# Shaping a nanobody against a bacterial monooxygenase

How do you grip a surface where charged side chains lie right beside aromatic and aliphatic ones? A binder has to cover the nonpolar patches without stranding a charge away from water. That is the problem posed by a site of helices and strands on our target, an antibiotic biosynthesis monooxygenase from an Acidobacteriota bacterium.

Here is the target: MKDEPNIARLWTGQTTHQEAEAYYRHVREKVIPKLKEIEGHKAAYVLCRPIGERIEFLVMTVWDSMTSIRKFAGAEAERAVVAPEAKAVLFSFDEFVRHYEILS

And here is our starting nanobody: EVQLVESGGGVVQPGGSLRLSCVASRISSRLLLVAWYRQTPGNQRDWLATIFLTGTAGYADSVKGRFTVSRDNAKNTVYLQMNSLRPEDTALYYCRDIARLYWGQGTLVTVSS

Co-folded model of the target and the binder:
Amino acid sequence: MKDEPNIARLWTGQTTHQEAEAYYRHVREKVIPKLKEIEGHKAAYVLCRPIGERIEFLVMTVWDSMTSIRKFAGAEAERAVVAPEAKAVLFSFDEFVRHYEILS
Amino acid sequence: EVQLVESGGGVVQPGGSLRLSCVASRISSRLLLVAWYRQTPGNQRDWLATIFLTGTAGYADSVKGRFTVSRDNAKNTVYLQMNSLRPEDTALYYCRDIARLYWGQGTLVTVSS
């Protein structure tokens, strides 16, 4: 049994309705497969809700440690990793993410 | 593998109405976030309307007030009610659930006098 909790990494971004499918396709085809290759990555959840005339996506990824997150995000782990393809279809997005210890 | 099937297209006079349907192959795949698009030859697919599982909906300006998206979750079906149709609404119409990667064949709507 590990002494350290798993870590949730939360990021949000918004698209127009027109761009929502392109954004989600990018996440499903490019982002999630790359995450699965990283040791310590446990899960990814893509959540959405309406916000004004746009769609907000919340991407929650689950990791076994901050060390594993740094393999993905680099030394400045609080900085979001947003590919150019995603930037092209995002209306707005978090430049910084939040990390949470998962208690249950 | 689940595919979406569009139906209800046809030929209608200007000012007329049509109701399109979007169904998943049965059973195992609840529709989540469904959007309608249309496409004319040589152009990209244009977004028209989106409906969330809760029934909240959004519309492109070009169809707001004329088109209504709705859903019947018990039947796992999404509808597009198209009123006051114009010749420029002539297109191939598609539905897509955001969680799925494939387009269906679409259903053709022709508005002509």

Every structure and outcome we discuss is predicted by a model rather than measured, so real binding may differ. Numbering runs sequentially along each chain, not by an antibody scheme.

At the outset, the binder's framework Trp47 rests on target His17 and Gln18. Its CDR2 loop spans target His17, Arg49, Pro50 and Ile55, while CDR3 meets target Glu21, Tyr24 and Phe57. Each variant is made from the running best, initially this design.

## 1. I98E and A99D

We begin with two acids in CDR3. They replace Ile98, which packs against target Tyr24 and Phe57, and Ala99, which grazes that tyrosine. The predicted loss is large, and the model cannot place the binder reliably. Carboxylates probably shed water at too high a cost beside these rings, though we cannot divide the blame.

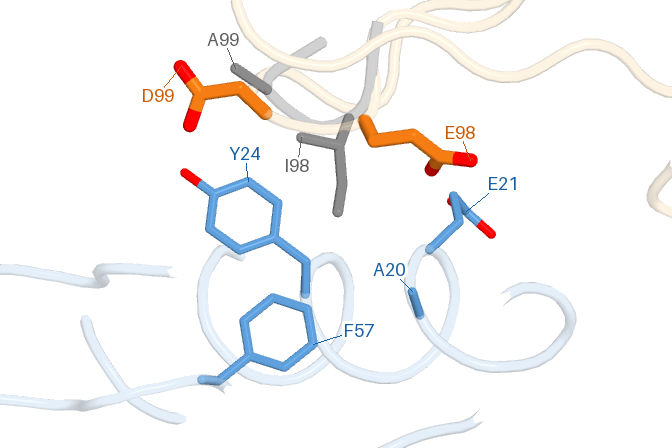
I98E and A99D laid onto the earlier pose, with old side chains gray, new ones orange, and target Ala20, Glu21, Tyr24 and Phe57 blue. The close-ups each come from a single predicted structure, whose polar contacts are dashed; the description keeps to bonds found in a majority of the models.

## 2. R96G and A99Y

In CDR3, Arg96 forms a salt bridge with target Glu21 but lies near the positive target Arg25. It becomes glycine, while Ala99, beside target Tyr24, becomes tyrosine. The ranking hardly moves.

Gly96 makes no lasting contact, but binder Arg45 now pairs with Glu21. Tyr99 lies against Tyr24 and gains a backbone hydrogen bond with target Arg28, while binder Ile98 leaves its aromatic partners. Gains and losses may cancel, and we keep the starting design.

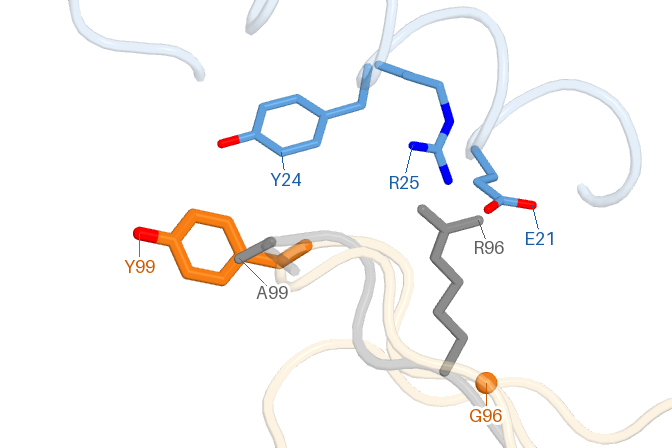
A99Y and R96G with target Glu21, Tyr24 and Arg25.

## 3. L33W and F52P

Leu33 in CDR1, just brushing target Cys48 and Ile55, becomes tryptophan. Phe52 in CDR2, covering target Arg49, Pro50 and Ile55, becomes proline. This pair is expected to hurt. No dependable pose emerges; lost ring packing, a constrained backbone or crowding by tryptophan could each contribute.

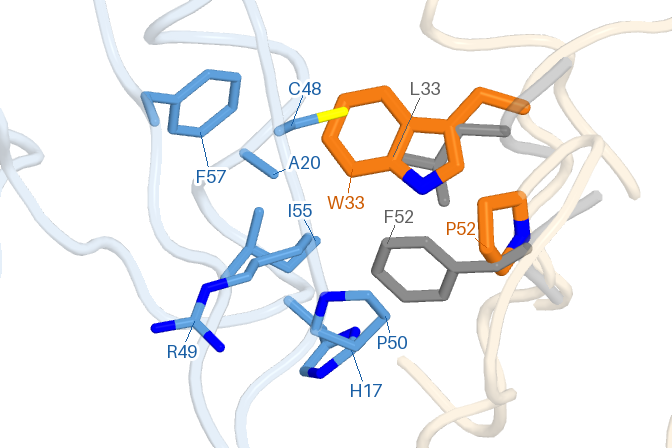
F52P and L33W near target Cys48, Arg49, Pro50 and Ile55.

## 4. F52W and G58L

Now we enlarge Phe52 on that same patch and give a side chain to Gly58, a CDR2 residue skimming target His17. The variant ranks far worse. Its placement is uncertain, so we can only suspect that one or both larger residues lack room.

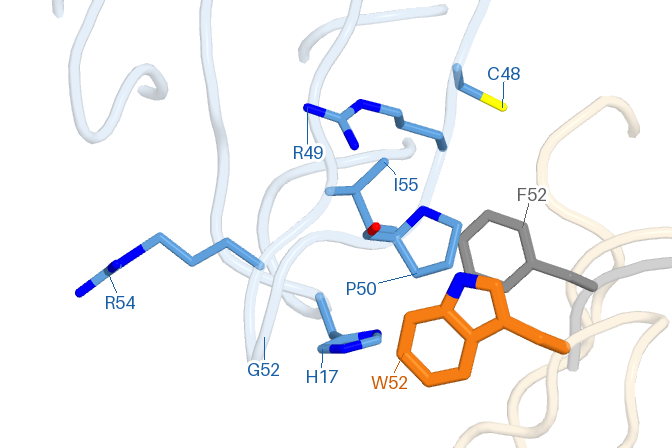
F52W amid target His17, Arg49, Pro50 and Ile55.

## 5. F52Y and A99M

Here Phe52, over target Arg49, Pro50 and Ile55, gains a hydroxyl, and Ala99, near target Tyr24, becomes methionine. The predicted effect is negative.

Tyr52 leaves Arg49 and hydrogen-bonds to target His17, which loses its bond to binder Thr50. Met99 meets Tyr24 and makes a backbone hydrogen bond with target Arg28. The hydroxyl may merely displace an existing partner, although methionine could share responsibility.

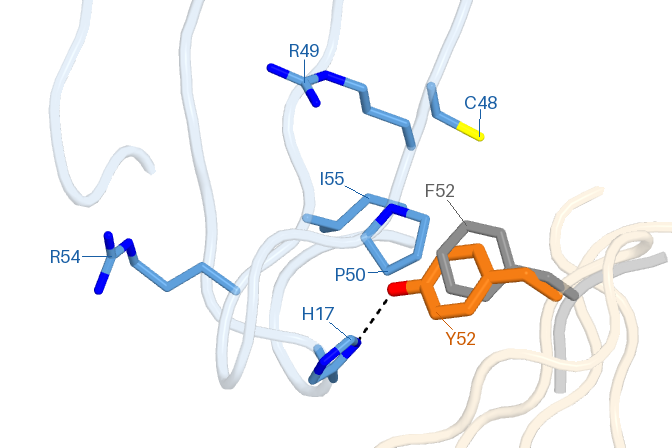
F52Y with target His17, Arg49, Pro50 and Ile55.

## 6. I98A

What happens if we simply shorten Ile98, which sits against target Tyr24 and Phe57? By the model, the nanobody is less likely to bind, and no clear pose appears. This lone change suggests that nonpolar bulk here helps seat CDR3.

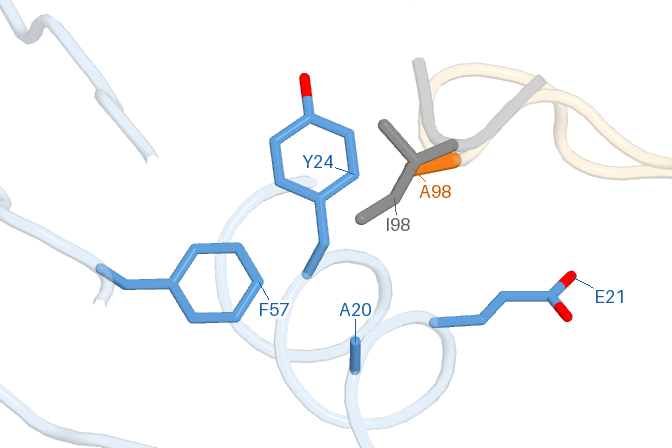
I98A beside target Ala20, Glu21, Tyr24 and Phe57.

## 7. T50Q and A99L

Thr50 in CDR2 touches and hydrogen-bonds to target His17. It becomes glutamine, and Ala99, at the edge of target Tyr24, becomes leucine. We get a predicted loss.

The pose shifts: Gln50 bonds to the backbone of target Gly52, Leu99 contacts target Ala20, Tyr24 and Phe57, and binder Arg96 leaves target Glu21. The new contacts apparently fail to repay the rearrangement.

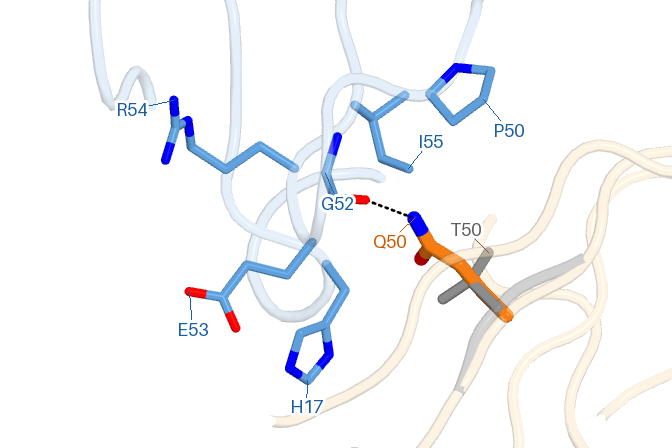
T50Q near target His17, Gly52 and Glu53, with the old binder laid onto the new pose.

## 8. T50L and A99M

This time leucine replaces Thr50 against target His17, and methionine replaces Ala99 near target Tyr24. The variant ranks worse, with no trustworthy placement. Leucine cannot supply threonine's side-chain hydrogen bond, a plausible cause that this pair does not isolate.

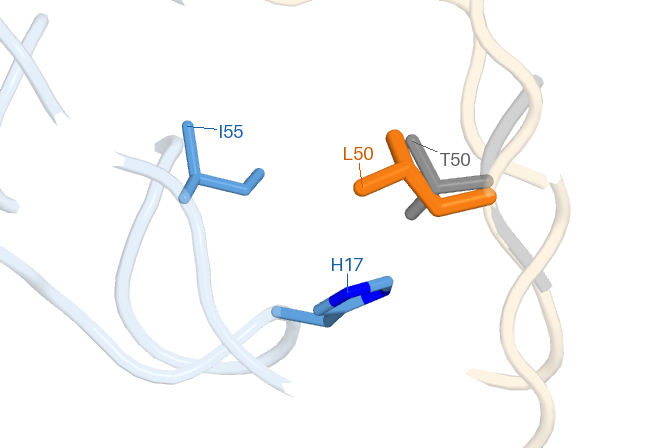
T50L beside target His17 and Ile55.

## 9. F52V and I98L

Both changes stay hydrophobic: valine for Phe52 on the patch around target Pro50, and leucine for Ile98 against target Tyr24 and Phe57. Together they are expected to hurt. The model settles on no convincing pose, hinting that size and shape matter at one or both positions.

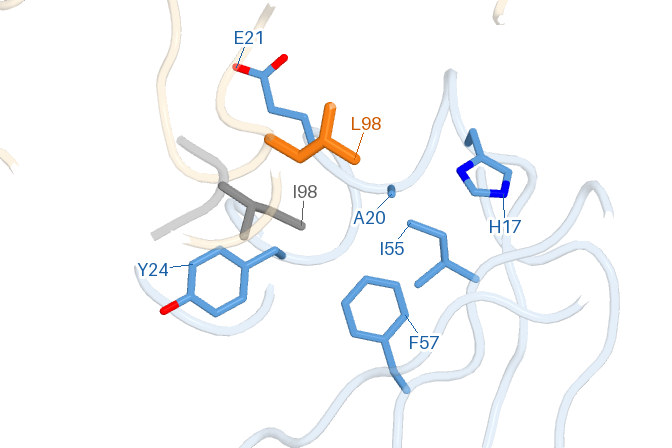
I98L among target Ala20, Glu21, Tyr24 and Phe57.

## 10. R100Q

Arg100 in CDR3 has no consistent contact with the target, and it becomes neutral glutamine. The predicted effect is positive, so R100Q enters the running best. Gln100 has no regular partner either, so contacts do not explain the result. Less positive charge near the target's arginines is one possibility.

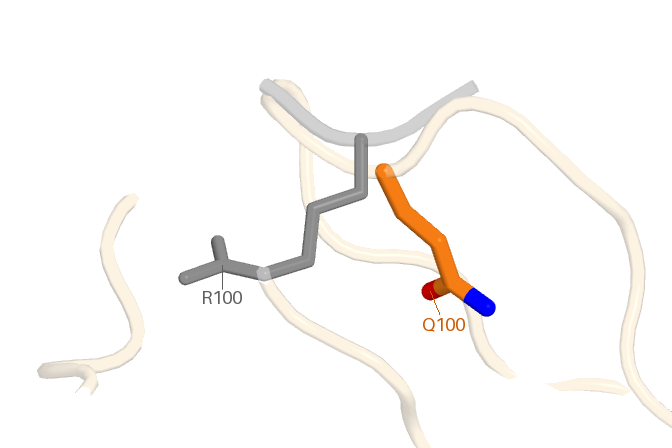
R100Q, with the old binder laid onto the new pose and no target residue close enough to draw.

## 11. T56S and R96H

Thr56 in CDR2, now only grazing target Pro50, becomes serine. Arg96, paired with target Glu21 and close to target Arg25, becomes histidine. This is a predicted gain, and both changes carry forward.

Ser56 stays marginal. His96 packs against Glu21 without the salt bridge or the like-charge encounter. In the framework, Trp103 reaches Glu21 and Trp47 adds a backbone hydrogen bond with target Gln18. A compact, mostly neutral histidine may allow closer seating, though serine could contribute.

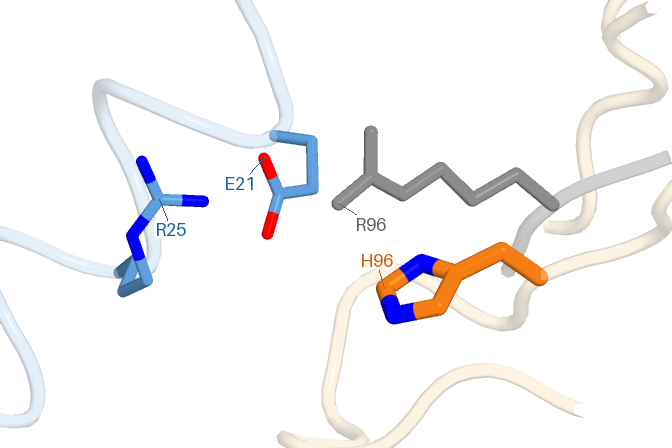
R96H with target Glu21 and Arg25.

## 12. F52D and Q100W

Phe52 now covers target Cys48, Arg49, Pro50 and Ile55, while Gln100 just reaches target Arg28. They become aspartate and tryptophan. By the model, binding is much less likely.

Asp52 retains only Pro50, and Trp100 finds no stable partner. Despite the nearby Arg49, this patch seems to reward broad packing over an opposite charge.

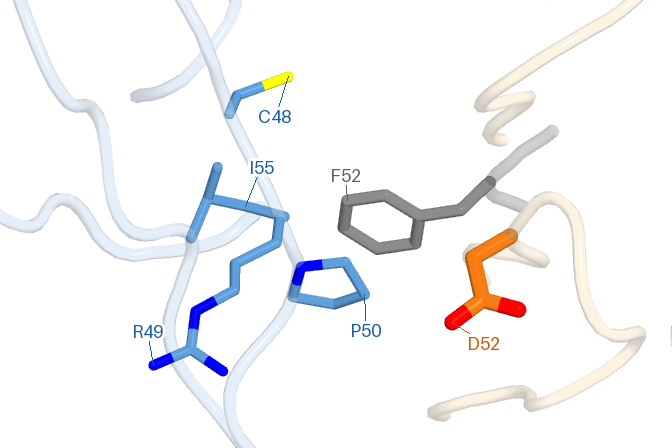
F52D against target Cys48, Arg49, Pro50 and Ile55.

## 13. S56V and L101I

Valine replaces Ser56, which skims target Pro50, and isoleucine replaces CDR3's Leu101, which skims target Arg28 and Glu29. The predicted effect is neutral, and neither is kept. Val56 now rests on Pro50 and Ile101 on Arg28, but these contacts appear to add little.

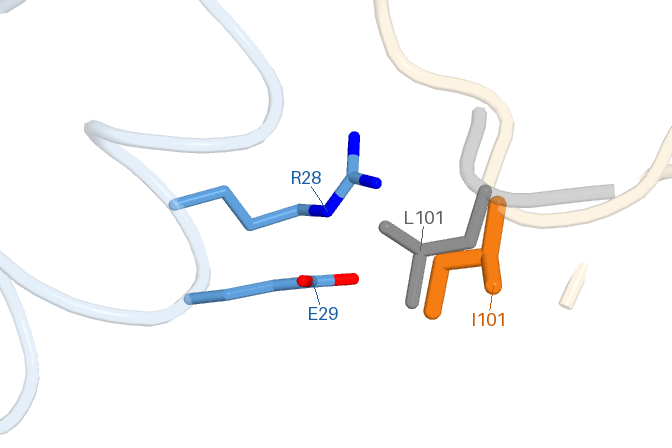
L101I beside target Arg28 and Glu29.

## 14. H96R and A99H

His96, against target Glu21, returns to arginine. Ala99, which now has a backbone hydrogen bond with target Arg28, becomes histidine. The result ranks worse.

The salt bridge returns, along with the proximity to target Arg25, and His99 hydrogen-bonds to target Tyr24. Yet binder Arg45 and Trp47 lose their backbone bonds with target Gln18, and binder Trp103 leaves Glu21. The framework's losses probably outweigh the loop's gains.

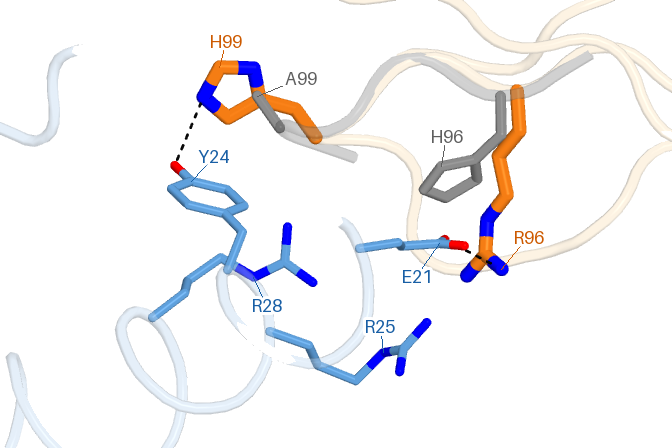
A99H and H96R with target Glu21, Tyr24, Arg25 and Arg28.

## 15. G58S

Binder Gly58, currently without a persistent contact, becomes serine. It ranks about the same, so glycine stays. Ser58 does lie against target His17; a small side chain seems to fit here without offering much.

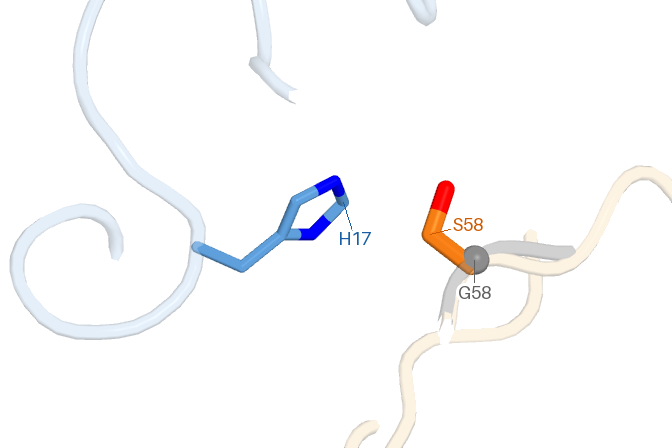
G58S next to target His17.

## 16. F52I

Now Phe52 alone changes, putting isoleucine over target Cys48, Arg49, Pro50 and Ile55. The predicted effect is strongly negative.

Ile52 holds only Arg49 and Pro50. Binder Leu33 picks up the other two, but binder Ile98 loses target Tyr24 and Phe57, and binder Trp103 loses target Glu21. The flat ring seems to help position the whole interface.

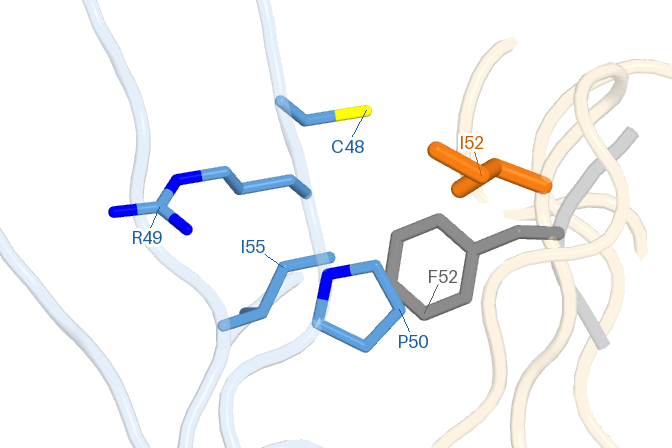
F52I over target Cys48, Arg49, Pro50 and Ile55.

## 17. A99V

Ala99, with its backbone bond to target Arg28, gains two methyl groups. This is expected to hurt badly.

Val99 keeps that bond and touches target Tyr24. However, the binder loses Trp47's bond to target Gln18, Ile98's contact with target Phe57, and Trp103's with target Glu21. Branching so near the backbone may disturb how the loop and framework sit.

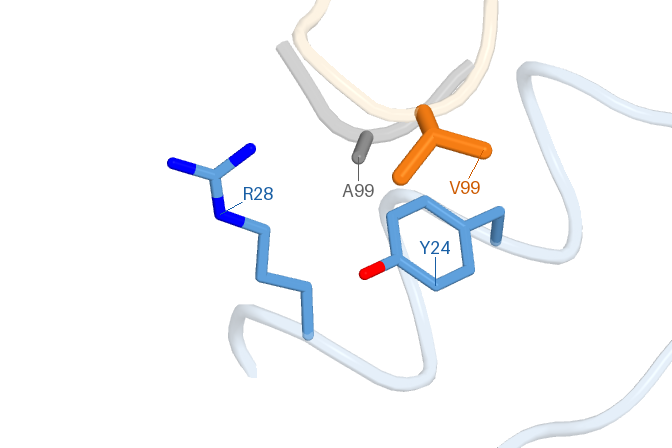
A99V with target Tyr24 and Arg28.

## 18. L33M and A99R

Leu33, only lightly touching target Cys48 and Ile55, becomes methionine. Ala99, backbone-bonded to target Arg28, becomes arginine. The variant ranks better and becomes the running best.

Met33 packs against both Cys48 and Ile55. Arg99 lies on target Tyr24 and keeps the backbone bond, although binder Ile98 loses target Phe57. Flexible side chains may reach these surfaces without unseating the framework, but neither change can claim the credit alone.

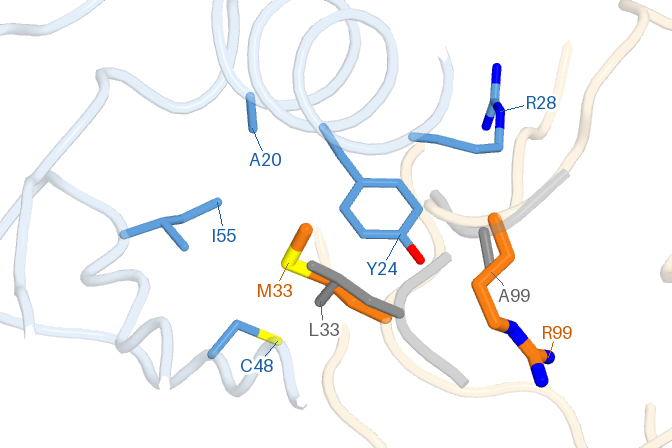
L33M and A99R with target Tyr24, Arg28, Cys48 and Ile55.

## 19. R99Y

Tyrosine replaces Arg99, which contacts target Tyr24 and Arg28. We see a large predicted loss, so arginine stays.

Tyr99 keeps the backbone bond to Arg28 but no longer packs against Tyr24. Binder Met33 also loses target Cys48, and binder Trp103 loses target Glu21. In this setting, a rigid ring probably cannot adapt as arginine does.

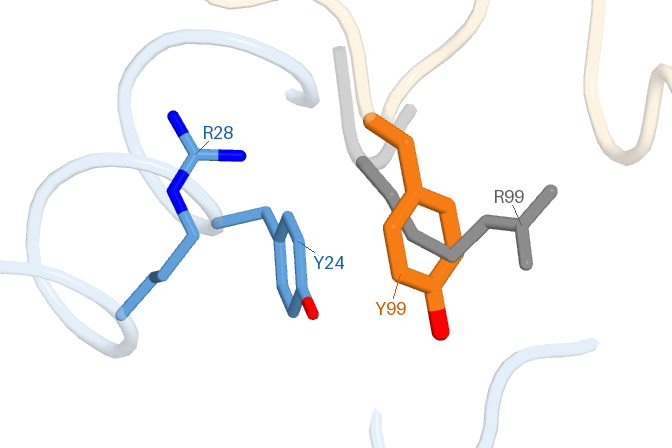
R99Y beside target Tyr24 and Arg28.

## What this target wants

The overall best is variant 18, carrying L33M, T56S, R96H, A99R and R100Q. It ranks far better than the start, and its interface is predicted with confidence.

Its sequence is: EVQLVESGGGVVQPGGSLRLSCVASRISSRLLMVAWYRQTPGNQRDWLATIFLTGSAGYADSVKGRFTVSRDNAKNTVYLQMNSLRPEDTALYYCHDIRQLYWGQGTLVTVSS

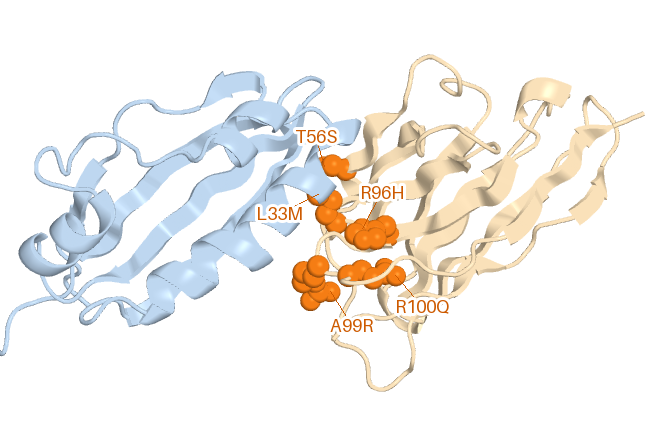
The whole final complex, with the target pale blue, the binder pale orange and side chains that differ from the start as orange spheres.

On the target's strands, the predictions favor binder Phe52 across Cys48, Arg49, Pro50 and Ile55, with binder Met33 alongside. Every variant replacing that phenylalanine ranks lower.

On the helical side, they favor small, hydrogen-bonding Thr50 at target His17 and nonpolar Ile98 against target Ala20 and Tyr24. Compact His96 at target Glu21 and flexible Arg99 at target Tyr24 also appear suitable, although each, like Met33, arrives in a paired change. Glutamine is preferred to arginine at binder position 100, while positions 56, 58 and 101 tolerate the modest changes tried.

The predictions argue against shrinking binder Ile98, putting acids on the nonpolar patches, or placing valine or tyrosine at position 99 in the His96 binder. They also favor preserving the framework contacts, Arg45 and Trp47 with target Gln18 and Trp103 with target Glu21. An extra loop contact appears to be a poor trade when it costs those.